Mutating an antibody Fv against a KTSC domain-containing protein

The target is a KTSC domain-containing protein from the Bacteroidota/Chlorobiota group: MEHYLNKSGNSPITRFLIEDEKVTVWYNDDTSYSYSYPRAGQPIVDKIKELAVLGEGLATFISQQAKFLYDHKIDKPGT

The starting Fv, with its heavy (H:) and light (L:) chains each numbered sequentially, is: VH: EVTLKESGPALVKPTQTLTLTCTFSGFGLSISDIDVGWIRQPPGKALEWLANIYIHDEKAYNPSLKNRLTISKDTSKNQVVLTMTNMDPVDTATYYCARLQGGTFIVWGQGTMVTVSS VL: DIQMTQSPSSLSASVGDRVTITCLASEDIDKFVAWYQQKPGKAPKLLIYAASYLQSGVPSRFSGSGSGTDYTLTISSLQPEDFATYYCQQYWSLLATFGGGTKVEIK

The predicted pose of the binder on its target:
Amino acid sequence: MEHYLNKSGNSPITRFLIEDEKVTVWYNDDTSYSYSYPRAGQPIVDKIKELAVLGEGLATFISQQAKFLYDHKIDKPGT
Amino acid sequence: EVTLKESGPALVKPTQTLTLTCTFSGFGLSISDIDVGWIRQPPGKALEWLANIYIHDEKAYNPSLKNRLTISKDTSKNQVVLTMTNMDPVDTATYYCARLQGGTFIVWGQGTMVTVSS
Amino acid sequence: DIQMTQSPSSLSASVGDRVTITCLASEDIDKFVAWYQQKPGKAPKLLIYAASYLQSGVPSRFSGSGSGTDYTLTISSLQPEDFATYYCQQYWSLLATFGGGTKVEIK
């Protein structure tokens, strides 16, 4: 689990956890959302990982491109 | 194997409401586990996105049709339902449902042709 | 809305030809483009996602490239089963939009 740098100072995101095929993002109200390859696809998940590490632009990207693509925080078997 | 199949009327009169059903079948998954979209295609013309429903019951609609469209799930029947009000001859098209993953439509039904005519 | 302008609208080609189809987005879409193949009377089939990633089960003669606003689908050696209509789709926005299609015909 890693601290989000929040370079803009205006992001509600506080922490993230990067796993092989998944990333979890925590907000300042202690809610969290996970994004995985099976649900959101690798390009979206990898972009979330990139922006999480960068510390800038993550909340905007999620709201514009990944808004509804989070998991139930339960990994489902692939088809 | 994962499949989707559209069903609904082949003929609708102008001003009537169209109701389309997308039935999901797939080992190990239910409609509650997948995101589903609807896309239509007028004869000889391009694809047009209509609406999506996501696993947490969030919805997105084509802005030009938003006031006419309603998408919902019926998990007891393993179905997604699309309703489109005030049908017009320009709405004549093949209607597809498709499984959505990360913004792309990875599995499509075979489509159902809907003709809107007096 | 993000508009996708696809060209050409149609082309004629022979088996073995290299075919290139282009799609121009009205704004930078950061490679969030998919390509679909549709044969007459059939549903579309996903070929390429994220501009250049080959969908599972799609032959390697299909490839995609591009960045920013300009994207291409290439078929390196056209086969008889590749005569179809091809569509691009942006998914940079939750509000998906498709290109107008390119019909590839046998000659």

Every structure and outcome here comes from a computational prediction rather than an experiment.

1. Would H:Y54V leave the antibody binding the target any differently from the starting design? Yes, it is predicted to bind far more weakly. H:Tyr54, in CDR-H2, rests against target Phe68 and Leu69, and with valine there the antibody cannot be placed reliably on the target. A short, branched side chain probably cannot cover this hydrophobic patch as a ring does. The starting design remains the running best.

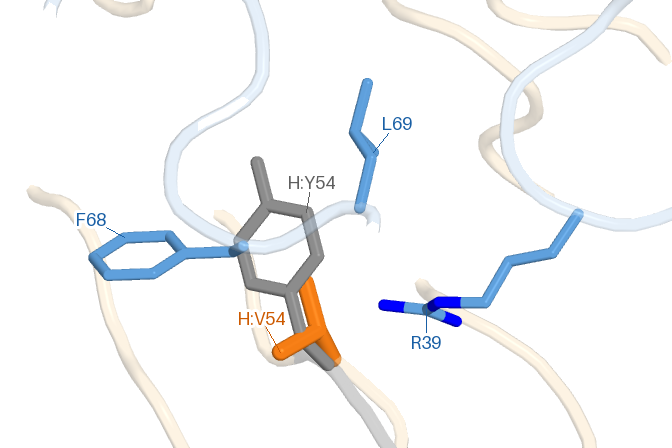
The H:Y54V site, with the old side chain in gray, the new one in orange, and target Arg39, Phe68 and Leu69 in blue. In every panel, a dashed line is a polar contact in that particular model; the discussion ignores those that don't recur across predictions.

2. Following H:E58D, how does the antibody compare with the running best? Its predicted binding is comparable. H:Glu58, in CDR-H2, lies against target Phe68 and Tyr70 and hydrogen-bonds to the latter. Aspartate, one methylene shorter, keeps the charge and the Phe68 contact but no longer reaches Tyr70, which suggests that this hydrogen bond adds little. Glutamate stays.

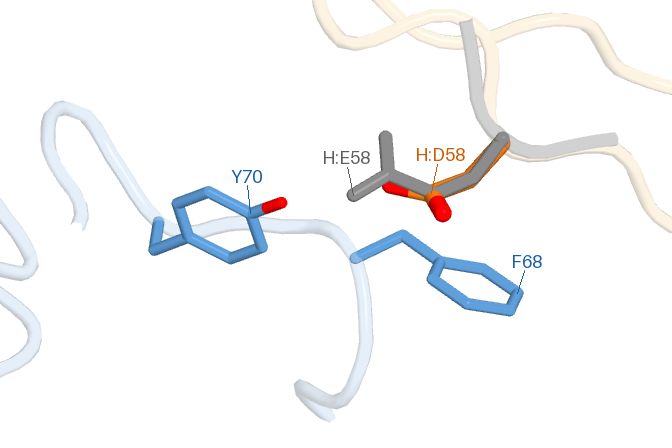
H:E58D beside target Phe68 and Tyr70.

3. Does H:I34M weaken or strengthen binding? Neither; the prediction holds steady. In this CDR-H1 position, neither isoleucine nor methionine makes lasting contact with the target, so exchanging one hydrophobic side chain for another plausibly goes unfelt at the interface. The mutation is not kept.

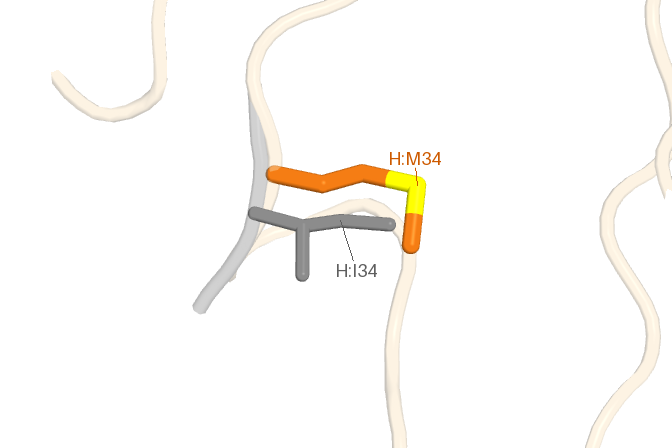
H:I34M, with no target residue near enough to be drawn.

4. Can you say whether H:R99N tends to improve or spoil binding? As modelled, it seems to do neither. Neither arginine nor asparagine at this CDR-H3 position engages the target consistently. Nearby, H:Gly102 loses its main-chain hydrogen bond with the backbone of target Arg39, apparently at little cost. The running best is unchanged.

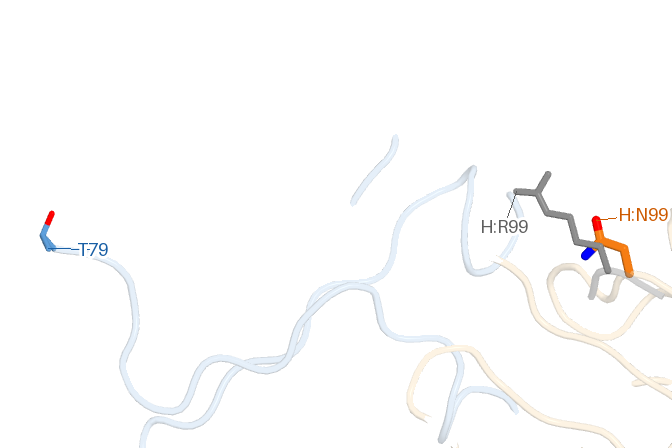
H:R99N shown with target Thr79.

5. Does the L:F32I variant bind more tightly than the running best? No, its predicted binding is weaker. L:Phe32, in CDR-L1, nestles against target Pro43, Ile44 and Phe61, whereas isoleucine only grazes Pro43. Both side chains are hydrophobic, so the breadth and reach of the ring seem to be what this surface needs. Phenylalanine is retained.

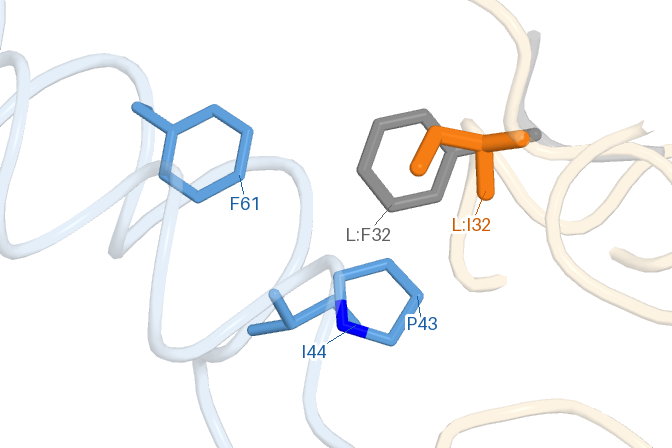
L:F32I with target Pro43, Ile44 and Phe61.

6. Would L:S93D make any difference to binding? Essentially none is predicted. L:Ser93, in CDR-L3, just brushes target Gln64, and aspartate makes similarly faint contact with Gln64 and Gln65. A negative charge at the fringe of these neutral, polar residues presumably has little to gain or lose. Serine stays.

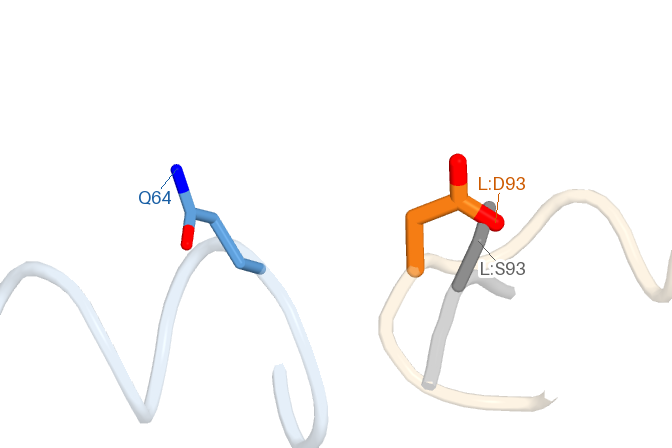
L:S93D beside target Gln64.

7. After L:W92T, how does the antibody compare with the running best? It is predicted to bind better. L:Trp92, in CDR-L3, presses against target Phe61 and Gln65, with a backbone hydrogen bond to Gln65, while threonine only skims Gln64 and Gln65. Other residues step in, however: L:Phe32 now meets Gln65, and L:Tyr91 gains a backbone hydrogen bond to it. The bulky indole may have been keeping them from settling against the target. This variant becomes the running best.

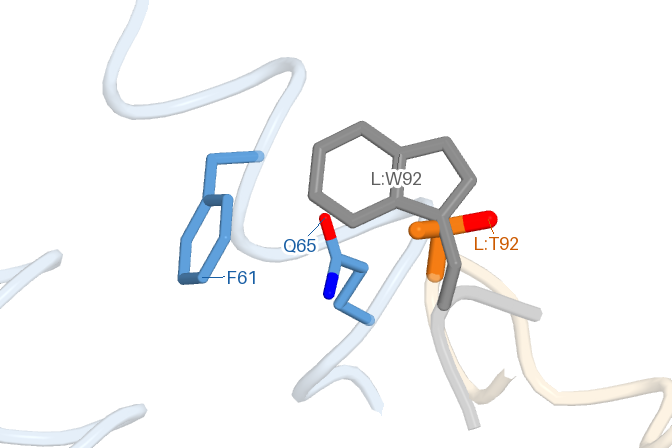
L:W92T with target Phe61 and Gln65.

8. Does H:G102M strengthen or weaken binding? It greatly weakens predicted binding. H:Gly102, in CDR-H3, comes close enough to target Arg39 for their backbones to hydrogen-bond, and with methionine no dependable arrangement of the complex emerges. Since H:R99N shed that bond harmlessly, the likelier problem is a lack of room for a side chain, or a loop shape that needs glycine. The mutation is dropped.

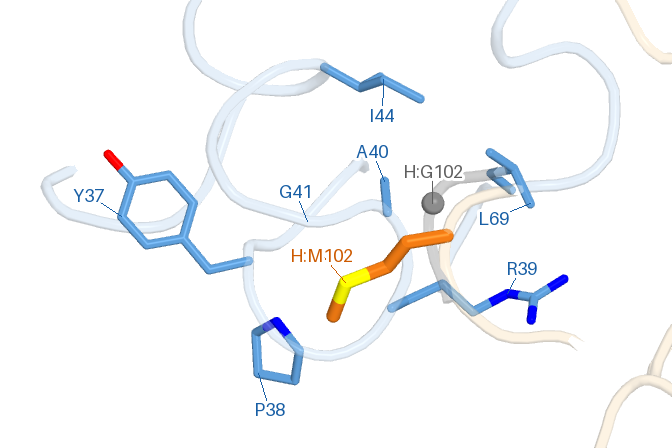
H:G102M among target Tyr37, Pro38, Arg39, Ala40, Gly41, Ile44 and Leu69.

9. With L:Thr92 now in place, would you expect H:E58D to improve or spoil binding? The prediction suggests neither. Aspartate again stays against target Phe68 while giving up glutamate's contact and hydrogen bond with Tyr70. The light-chain change does not appear to have made that link more valuable, and the running best keeps glutamate.

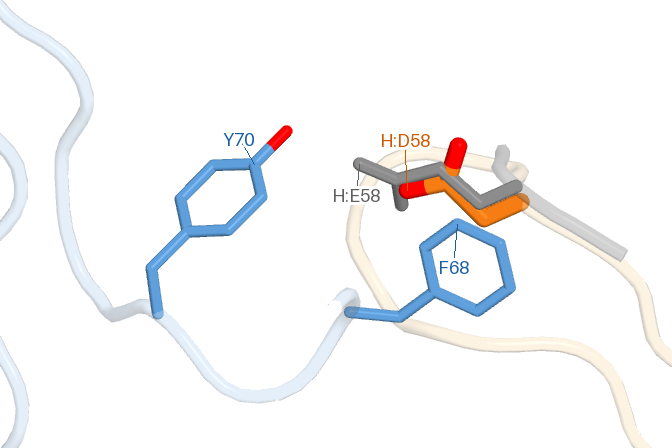
H:E58D and the target's Phe68 and Tyr70.

10. Does the H:G103L variant hold the target more tightly than the running best? Yes, it is predicted to bind more tightly. H:Gly103, in CDR-H3, has no persistent contact, but leucine reaches target Ile44, Gln65 and Leu69. H:Gln101 also gains a hydrogen bond to the backbone of target Tyr37. Leucine probably fills a largely hydrophobic space that glycine left empty, so adjacent glycines can have very different roles. The mutation joins L:W92T in the running best.

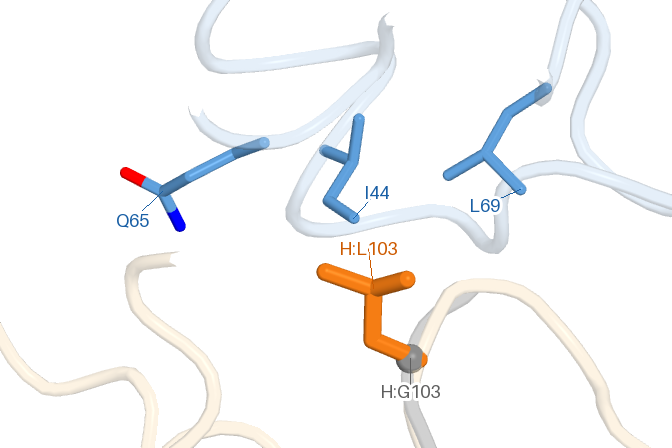
H:G103L with target Ile44, Gln65 and Leu69.

11. Would H:E58D change binding now that H:Leu103 is present too? No, computed binding is much the same. The shorter acid once more keeps target Phe68 and lets go of Tyr70. Seeing this across different backgrounds supports the inference that either acid serves here. Glutamate is carried forward.

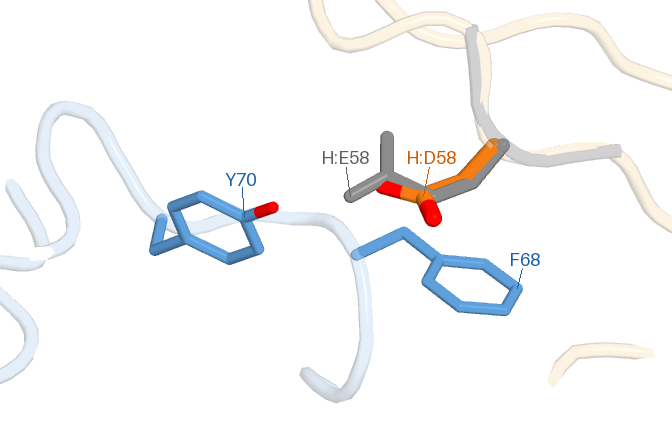
The H:E58D site with target Phe68 and Tyr70.

12. Following H:G102R, where does the antibody stand against the running best? It is predicted to bind far worse. Arginine leans on target Gly41, and glycine's backbone hydrogen bond with Arg39 is gone. H:Gln101 loses its hold on target Tyr37 and Gly41, and L:Phe32 parts from Pro43. New contacts, L:Tyr53 against target Pro43 and a backbone hydrogen bond between L:Ser93 and target Gln64, do not compensate. Changes across both chains suggest that a long side chain here pushes the interface out of register. Glycine stays.

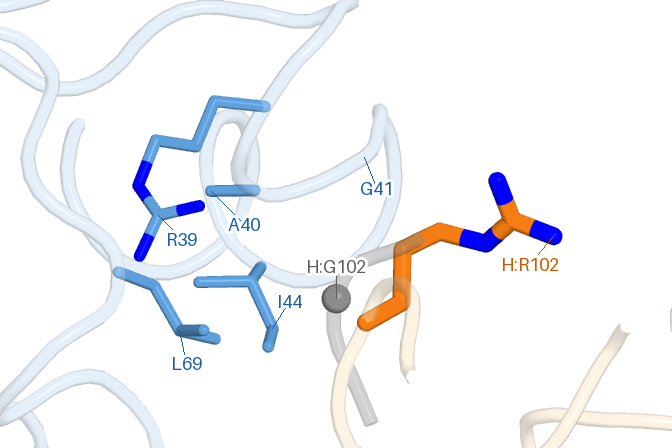
H:G102R among target Arg39, Ala40, Gly41, Ile44 and Leu69.

13. Does L:T92W, which restores the original residue, weaken or strengthen binding? It weakens it in the prediction. Where threonine lightly touched target Gln64 and Gln65, tryptophan recovers its contacts with Phe61 and Gln65 and its backbone hydrogen bond. In exchange, L:Phe32 and L:Tyr91 lose their links to Gln65. This mirrors variant 7 and suggests that a residue with good contacts of its own can cost its neighbours more than it contributes. Threonine is retained.

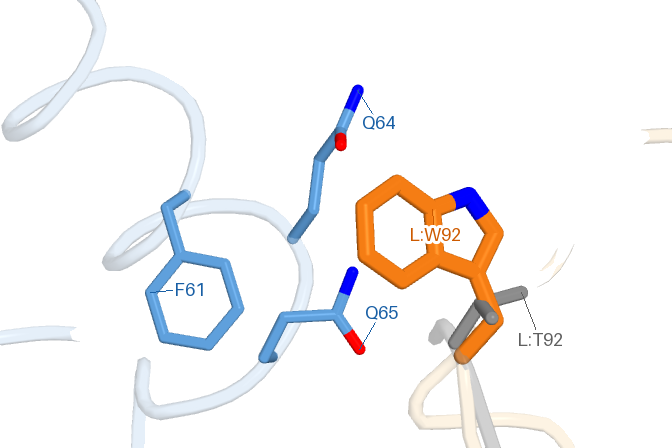
L:T92W with target Phe61, Gln64 and Gln65.

14. Can you tell whether H:Y54R is likely to improve or spoil binding? It is predicted to spoil it badly. Tyrosine lies against target Phe68 and Leu69, while the arginine variant yields no trustworthy structure from which to read contacts. Arginine has the length that valine lacked, but it is flexible and charged, so the two results together point to a need for the aromatic ring. Tyrosine stays.

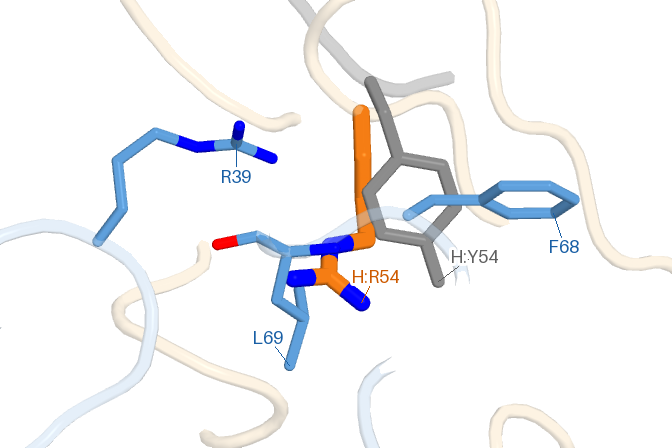
H:Y54R laid onto the earlier design's pose, with target Arg39, Phe68 and Leu69.

15. Does the L:A96L variant bind more tightly than the running best? Yes, its modelled binding is tighter. Neither alanine nor leucine at this CDR-L3 position stays in touch with the target, so direct contacts do not explain the gain. Elsewhere in the loop, L:Thr92 now hydrogen-bonds to target Gln65 and L:Leu94 settles against the same residue. The larger side chain may brace the loop in a more favorable shape. The mutation is kept.

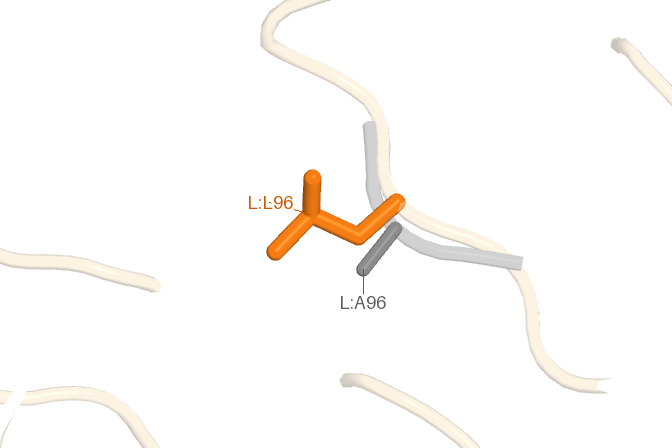
L:A96L, with no target residue close enough to be drawn.

The best design overall carries H:G103L/L:W92T/L:A96L and is predicted to bind far better than the start, with a confidently modelled interface: VH: EVTLKESGPALVKPTQTLTLTCTFSGFGLSISDIDVGWIRQPPGKALEWLANIYIHDEKAYNPSLKNRLTISKDTSKNQVVLTMTNMDPVDTATYYCARLQGLTFIVWGQGTMVTVSS VL: DIQMTQSPSSLSASVGDRVTITCLASEDIDKFVAWYQQKPGKAPKLLIYAASYLQSGVPSRFSGSGSGTDYTLTISSLQPEDFATYYCQQYTSLLLTFGGGTKVEIK

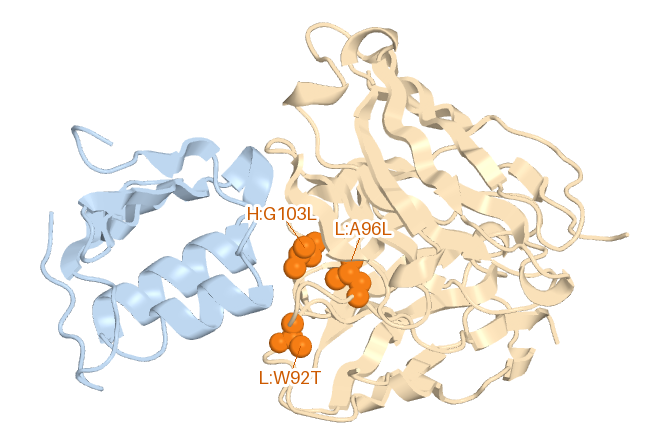
The whole final complex, with the target in pale blue, the antibody in pale orange and the side chains that differ from the start as orange spheres.

What, then, does this target want from a binder? The predictions favor aromatic rings on its hydrophobic patches: H:Tyr54 against target Phe68 and Leu69, and L:Phe32 against target Pro43, Ile44 and Phe61. In CDR-H3 they favor glycine at H:102, close to the target backbone at Arg39, followed by a hydrophobic leucine at H:103 that reaches Ile44, Gln65 and Leu69. In CDR-L3 they favor a small, polar threonine at L:92 and leucine at L:96, which appear to help the light chain gather around target Gln65.

The modelled interface also has salt bridges from H:Asp35 to target Arg39 and from L:Asp30 to target Lys47, along with hydrogen bonds from H:His56 and H:Gln101 to the target backbone, though no variant tests these side chains. Either acid serves at H:58, and the mutations tried at H:34, H:99 and L:93 make little predicted difference. The predictions argue against trading the rings at H:54 and L:32 for branched side chains, putting arginine at H:54, placing a long side chain at H:102, or crowding L:92 with tryptophan.